The target was a bacterial t-SNARE coiled-coil homology domain-containing protein.

Target sequence: MALTEIEYGSLASSEIMNNNFQYLDNRISSVSETVSTNQAGVNSNIASINSTLTSMSEEIDADIEEINKSLEETIAKFSENGIFTTTYVNGTSWYREYFSDEKKETRVWLEQGGLCASRGTATFIKAFRDANYSLTLGTHNCNYEHGGISAKTAGNFTHYDGKGWSYSVEWHACGI

Starting minibinder sequence: GEEERERRRRARLARLLDNLLFEAEEYRDRLSDATSLQERREAVRDFKAILREIQEKEAEIMEE

Predicted structure:
Amino acid sequence: MALTEIEYGSLASSEIMNNNFQYLDNRISSVSETVSTNQAGVNSNIASINSTLTSMSEEIDADIEEINKSLEETIAKFSENGIFTTTYVNGTSWYREYFSDEKKETRVWLEQGGLCASRGTATFIKAFRDANYSLTLGTHNCNYEHGGISAKTAGNFTHYDGKGWSYSVEWHACGI
Amino acid sequence: GEEERERRRRARLARLLDNLLFEAEEYRDRLSDATSLQERREAVRDFKAILREIQEKEAEIMEE
């Protein structure tokens, strides 16, 4: 059924008008059904997406809990192996000592770092057992070759470069 | 001697623990900064691999 066109000057009847209204009402009803069906599909898709997101979130949370437990157990194994530490930080100077006993009487490793002036002497907060520790140098705010070591003892080292300019030397030392 | 071997082994364990503590803190920061489920998943996966590697290294050192 389609709209009956009413021409200018023709006699309009209640039958033609009512048929036209019925046709339009049927079309509106059809559109309403289509909209309703589409909305139901959208709602179903949203529900599925939300379910998936919830499942992902629960899996991630379970993994986090498992990792936290495993991390705690791993740290505990280090304590069972008798590793005890002391840490110090003051500005750019720091050290970390590692001991084999709870009373911290037997040191097994030491790391330290800091800054010293070019051609200066860095005096360790904690002395190494002897001069056989590893030492790494870098420069701070300088574009030039950084030189090396003119003296190295258990308790200090002295930087050397031969250039005479002023700059900072970053250093890291580790050993027993 | 045997005392020096044991000292070197403990030194390696100490450095491994330091690495673990550093990586654990980086992981916590990454989780805190995550704004999506995917970012959280990636942080968890990456740290899980790191933790497993450290556990394996600890076991190897203890068997020497």

Every structure and effect described here was computed, and none was measured in a laboratory.

The first step modeled R7E, which appeared to leave binding unaffected. In the binder's first helix, Arg7 had rested against target Ile176, close to the like charge of target Arg129. Glutamate removed that potential repulsion but found no steady partner, and binder Arg10 lost contact with target Val108. The change was not kept.

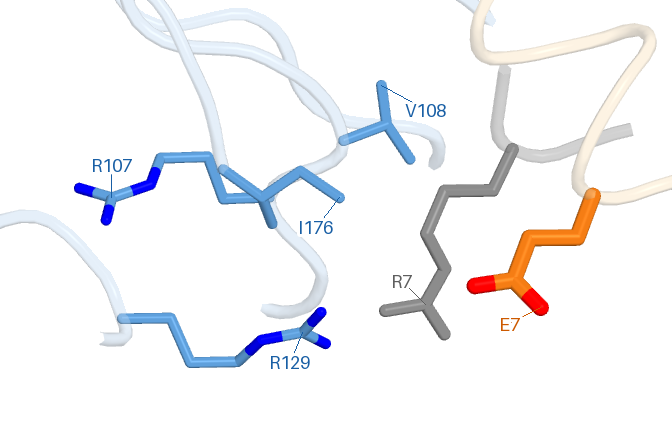
R7E near target Arg107, Val108, Arg129 and Ile176, with the old side chain in gray, the new one in orange and target residues in blue. Each close-up shows one of several predicted models, with close polar atoms joined by dashes; the text counts only contacts that most of the models share.

Swapping in R7F was predicted to give an equally good binder. The ring lay against target Trp109 in place of Ile176, while binder Arg10 again lost target Val108. Neither a reversed charge nor an aromatic contact offered an advantage, so binder Arg7 stayed.

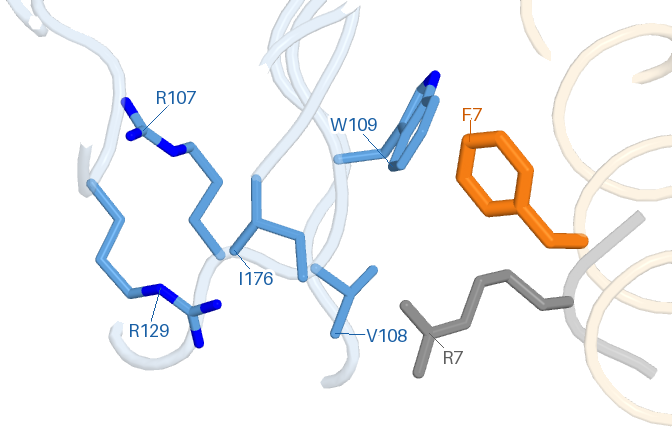
R7F with target Val108, Trp109, Arg129 and Ile176.

The computed outcome of D18E, relative to the best design so far, was flat. Binder Asp18, in the first helix, had formed a salt bridge with target Arg96 while sitting near the negative charge of target Glu111. The longer glutamate left both and met target Trp109. The pose shifted, bringing binder Leu17 onto target Ile83 and taking binder Arg10 off target Ser100 and Val108. Gains and losses may have canceled, and the change was dropped.

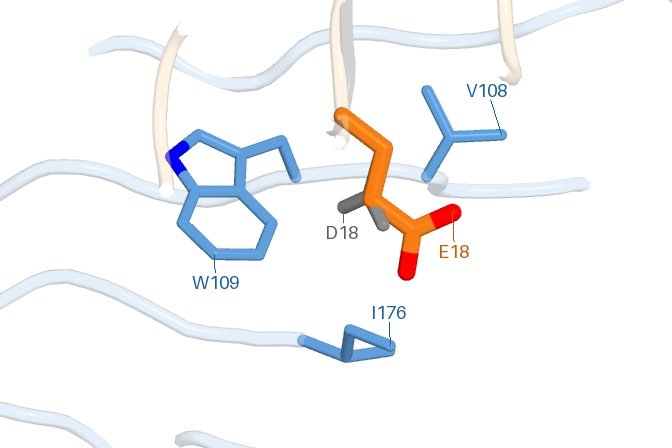
D18E with target Val108, Trp109 and Ile176, the old binder overlaid on the new pose.

The A11Q variant performed on par with the best design so far in the prediction. Binder Ala11 had touched target Trp109, whereas the larger, polar glutamine held no steady contact. The pose shifted here too, with the same gain at binder Leu17 and losses at binder Arg10. Alanine was retained.

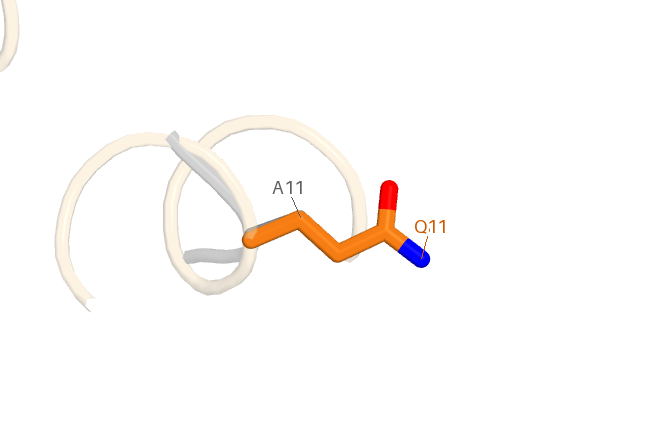
A11Q, with the old binder overlaid on the new pose and no target residue near enough to draw.

E4Q was evaluated next, and the resulting binder was expected to be as tight as the best design so far. Neither side chain, near the start of the first helix, engaged the target steadily, which probably explained why removing the charge mattered little. The change was set aside.

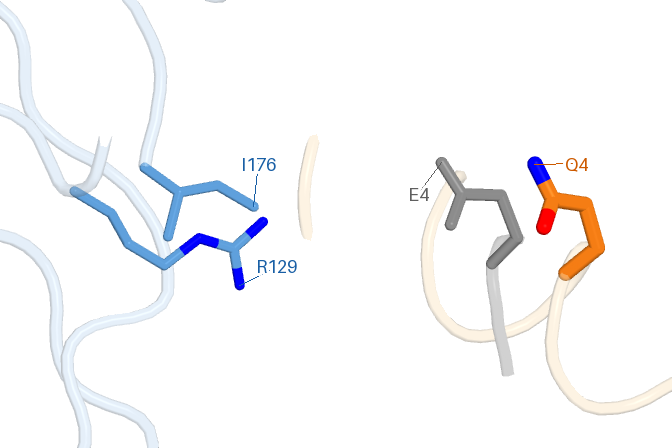
E4Q with target Arg129 and Ile176.

In the model, L37Y left the design no better or worse at binding. Leu37, early in the binder's second helix, had lain against target Leu53, Ser57 and Ile60. Tyrosine kept Ile60 and exchanged the other two for target Met56, suggesting that this end of the interface accepted different hydrophobic shapes. Leucine stayed.

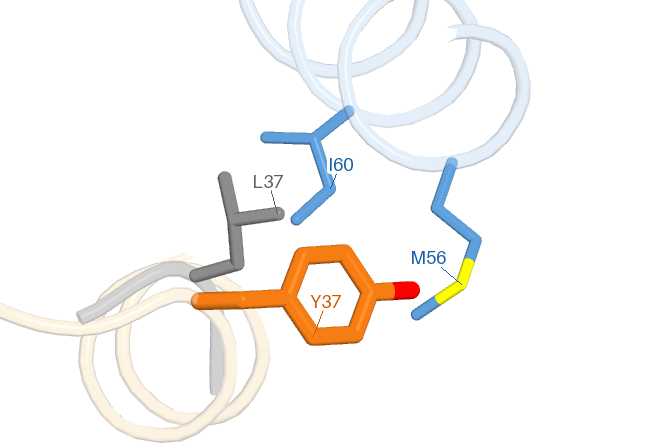
L37Y with target Met56 and Ile60, the old binder overlaid on the new pose.

When M62Q was modeled, binding appeared unchanged. Near the end of the second helix, binder Met62 had leaned on target Asn81, and glutamine formed a hydrogen bond with the same residue. An amide must give up bonds to water to make such a contact, which may have offset any gain. The change was not adopted.

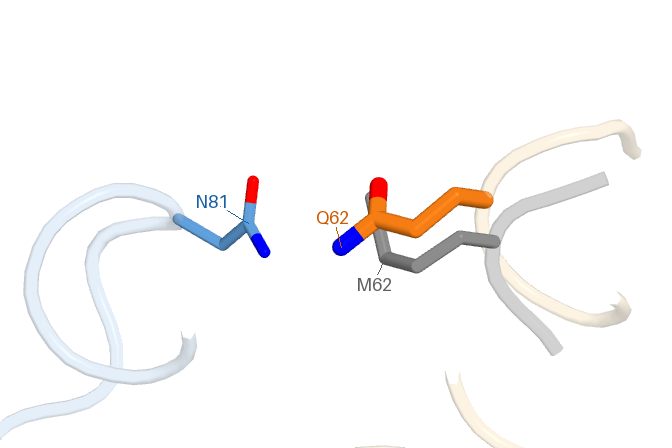
M62Q beside target Asn81.

Introducing F47W gave a weaker predicted binder. Like binder Phe47 in the middle of the second helix, tryptophan contacted target Ile67 and Leu71. Around it, binder Lys48 gained packing against target Asp63 and binder Leu51 against target Ile67, but binder Leu20 lost target Thr74. The larger ring may have disturbed the fit between the helices, and it was rejected.

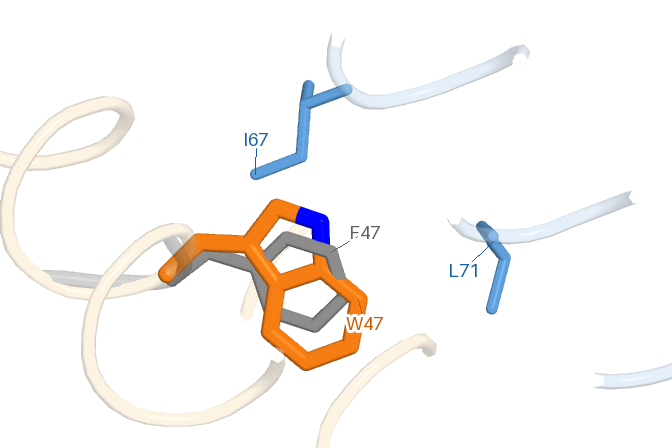
F47W with target Ile67 and Leu71.

For L20Y, the computed outcome against the best design so far was strongly negative. Binder Leu20 had reached from the first helix to target Leu71 and Thr74. The variant could not be placed reliably on the target, so its contacts were unknown. A plausible reading was that a bulky ring with a polar tip did not fit the space that leucine filled. Leucine was kept.

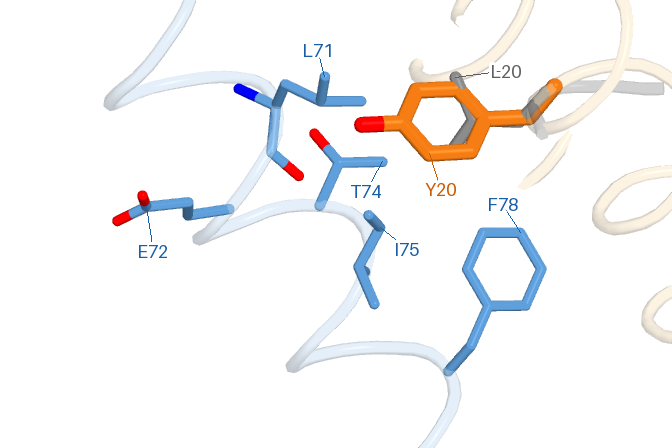
L20Y overlaid on the earlier design's pose, with target Leu71, Thr74, Ile75 and Phe78.

Against the target, the R10Y variant was predicted to match the best design so far. Binder Arg10, in the first helix, had contacted target Ile83, Ser100 and Val108, and tyrosine kept the latter two. The positive charge therefore seemed dispensable, but the ring brought no benefit and was not carried forward.

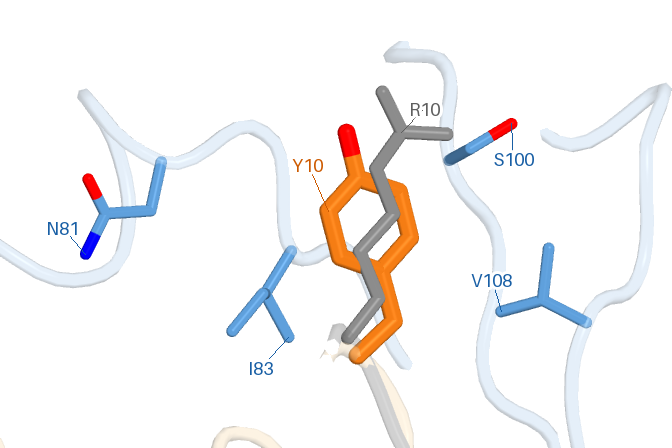
R10Y with target Asn81, Ile83, Ser100 and Val108.

The next step evaluated Y27L, and modeled binding was as tight as before. Leucine preserved the contact that binder Tyr27 had made from the first helix to target Ile67. Binder Arg40 traded its salt bridge with target Asp61 for contact with target Ile60, and binder Phe47 and Leu51 lost target Leu71. The contacts did not explain why those losses were tolerated. Tyrosine remained.

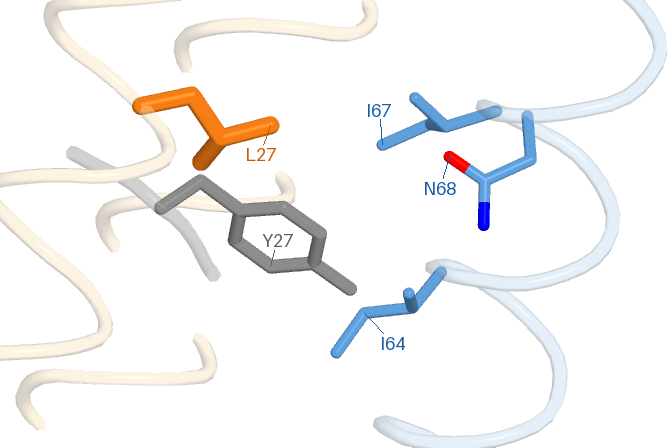
Y27L with target Ile64, Ile67 and Asn68.

L13A appeared to make the modeled binder neither better nor worse. Alanine still reached target Phe78 and Ile83, as binder Leu13 had, so a methyl group seemed sufficient at this first-helix position. Elsewhere, binder Glu58 gained target Lys77 and binder Phe47 lost target Leu71. The starting sequence remained the best design so far.

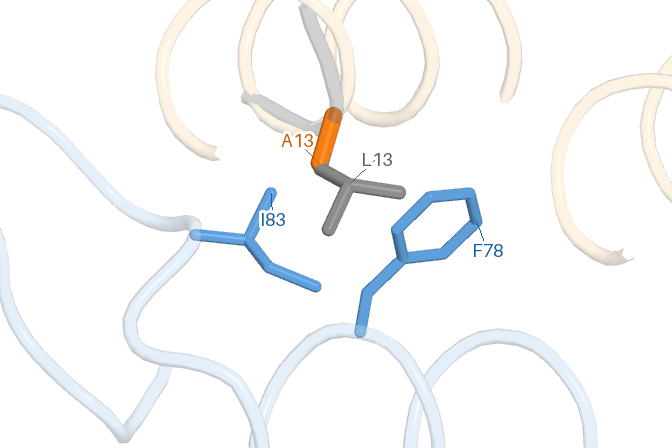
L13A with target Phe78 and Ile83, the old binder overlaid on the new pose.

Modeling D18S indicated enhanced binding. Binder Asp18 had paired with target Arg96 at the price of lying near target Glu111. Serine gave up the salt bridge, settled against target Tyr98 and formed hydrogen bonds with target Trp109 and Glu111, while binder Arg10 lost target Val108. The small hydroxyl probably turned a repulsive neighbor into a partner, which glutamate had not done. This variant became the best design so far.

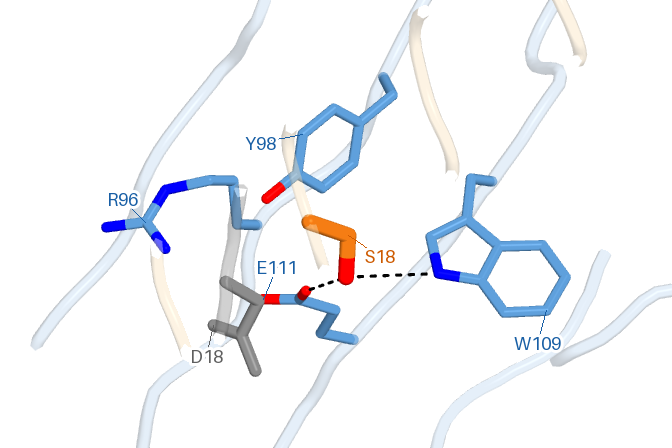
D18S with target Arg96, Tyr98, Trp109 and Glu111.

Swapping L51T into that design was expected to leave an equally good binder. In the second helix, binder Leu51 had covered target Ser70, Leu71 and Thr74, whereas the shorter threonine touched only target Ile67. Binder Gln55 lost its packing against target Thr74, but binder Lys48 gained contact with target Asp63 and a salt bridge with target Glu66, perhaps compensating. The change was not kept.

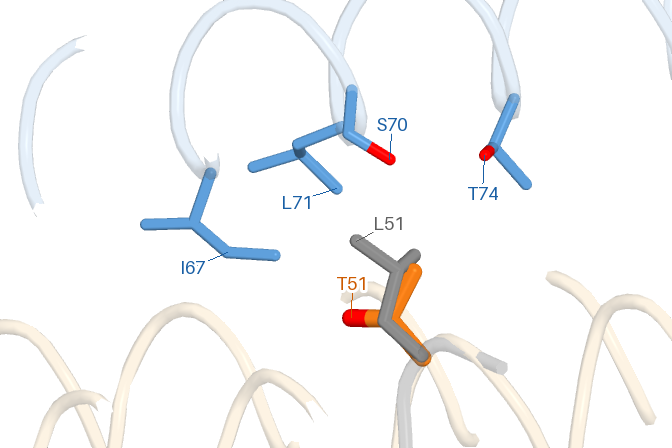
L51T with target Ile67, Ser70, Leu71 and Thr74.

R10K, computed against the best design so far, was positive for binding. In that design, binder Arg10 touched target Ile83 and Ser100 and formed a hydrogen bond with the latter's backbone. Lysine preserved all of this and added target Gly82. Its slimmer tip may have fitted these target loops better than the flat groups of arginine or tyrosine, although tyrosine had been tried before D18S. R10K was carried forward alongside D18S.

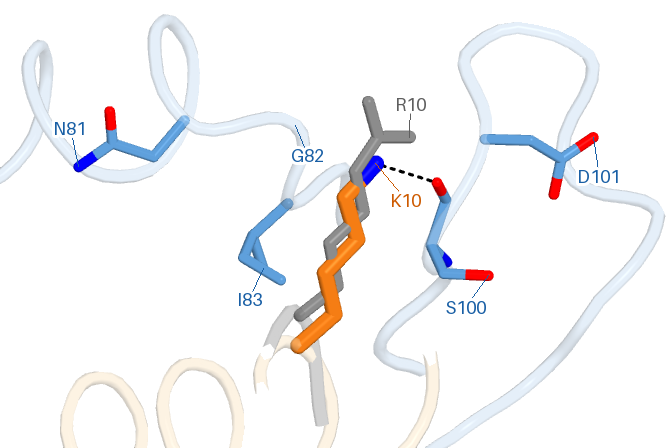
R10K with target Gly82, Ile83, Ser100 and Asp101.

The V44I variant performed about as well in the prediction as the best design so far. Binder Val44, in the second helix, had contacted target Ile64 and Ile67. The extra carbon of isoleucine extended this to target Ile60 and Asp63, and binder Arg40 also gained target Ile60. Valine apparently supplied enough hydrophobic surface already, and it was retained.

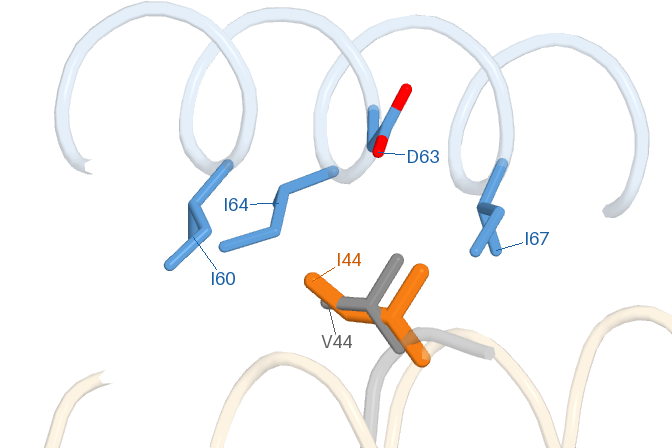
V44I with target Ile60, Asp63, Ile64 and Ile67.

Evaluation of S18V predicted a far looser binder than the best design so far. Valine kept the contact of binder Ser18 with target Tyr98 and also lay against target Trp109, but it could not form a hydrogen bond with target Glu111. A branched, nonpolar group probably left that carboxylate without its partner, a cost that added packing did not repay. Serine stayed.

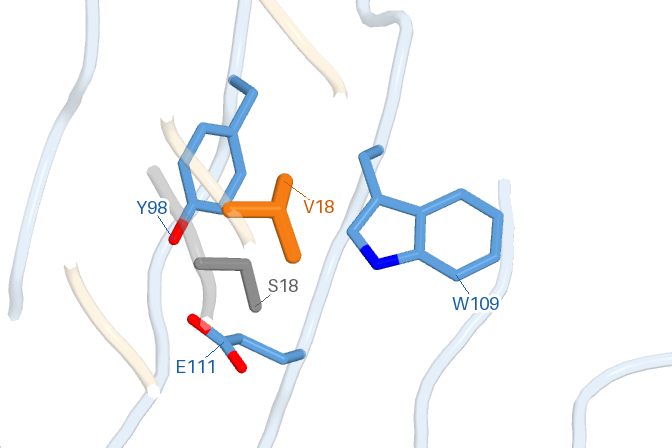
S18V with target Tyr98, Trp109 and Glu111.

In the model, R15K left binding no better or worse. Binder Arg15, in the first helix, had rested on target Trp109, and lysine did the same. Both offered a long, positively charged side chain suited to an aromatic ring, which may have made them interchangeable. Arginine was kept.

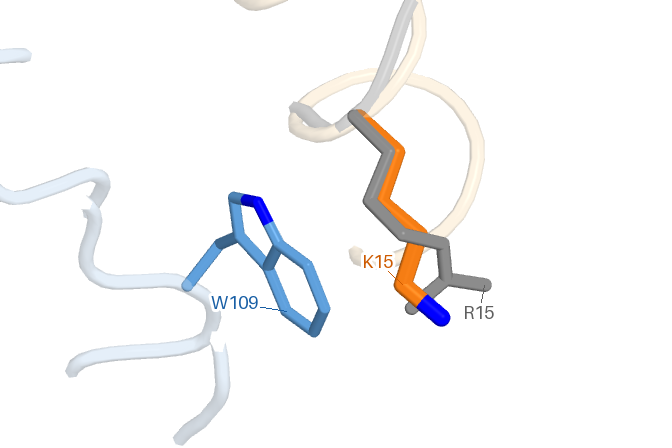
R15K beside target Trp109.

L13A was modeled again, now with R10K and D18S present, and appeared not to affect binding. Alanine once more held target Phe78 and Ile83. Binder Glu58 gained target Lys77, while binder Ala14 lost target Ile83. The bulk of leucine seemed unnecessary in either background, but the change was not adopted.

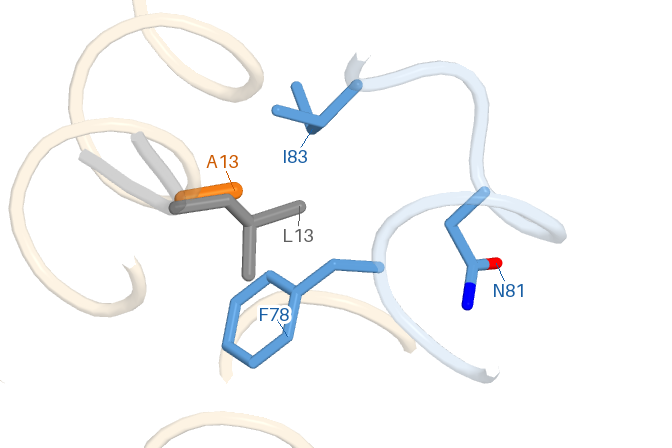
L13A with target Phe78, Asn81 and Ile83.

The best design overall combined D18S and R10K. It was predicted to bind far better than the starting design, and its interface was modeled with confidence.

Final sequence: GEEERERRRKARLARLLSNLLFEAEEYRDRLSDATSLQERREAVRDFKAILREIQEKEAEIMEE

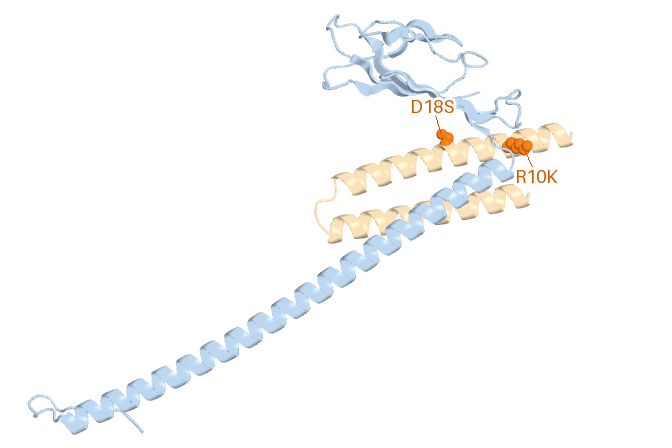
The final complex, with the target in pale blue, the binder in pale orange and the R10K and D18S side chains as orange spheres.

The predictions favored a binder whose two helices laid a largely hydrophobic face along target Ile60, Ile64, Ile67, Leu71 and Phe78. Around target Leu71, they preferred leucine at binder position 20 and phenylalanine at 47. Polar contacts bordered this face, joining binder Arg40 to target Asp61, binder Gln55 to target Ser70 and Thr74, and binder Glu58 to target Asn81, although these binder residues were never varied. The predicted gains came at the target's strands and loops: a small hydrogen-bond donor, serine, at binder position 18 facing target Glu111, and lysine at binder position 10 against target Gly82, Ile83 and Ser100.

Binder positions 4, 7, 11, 13, 15, 27, 37, 44, 51 and 62 tolerated the changes tried without benefiting, even where contacts were added. The choices that the predictions disfavored were larger aromatic side chains at binder positions 20 and 47 and, at position 18, an acid or a nonpolar valine in place of serine.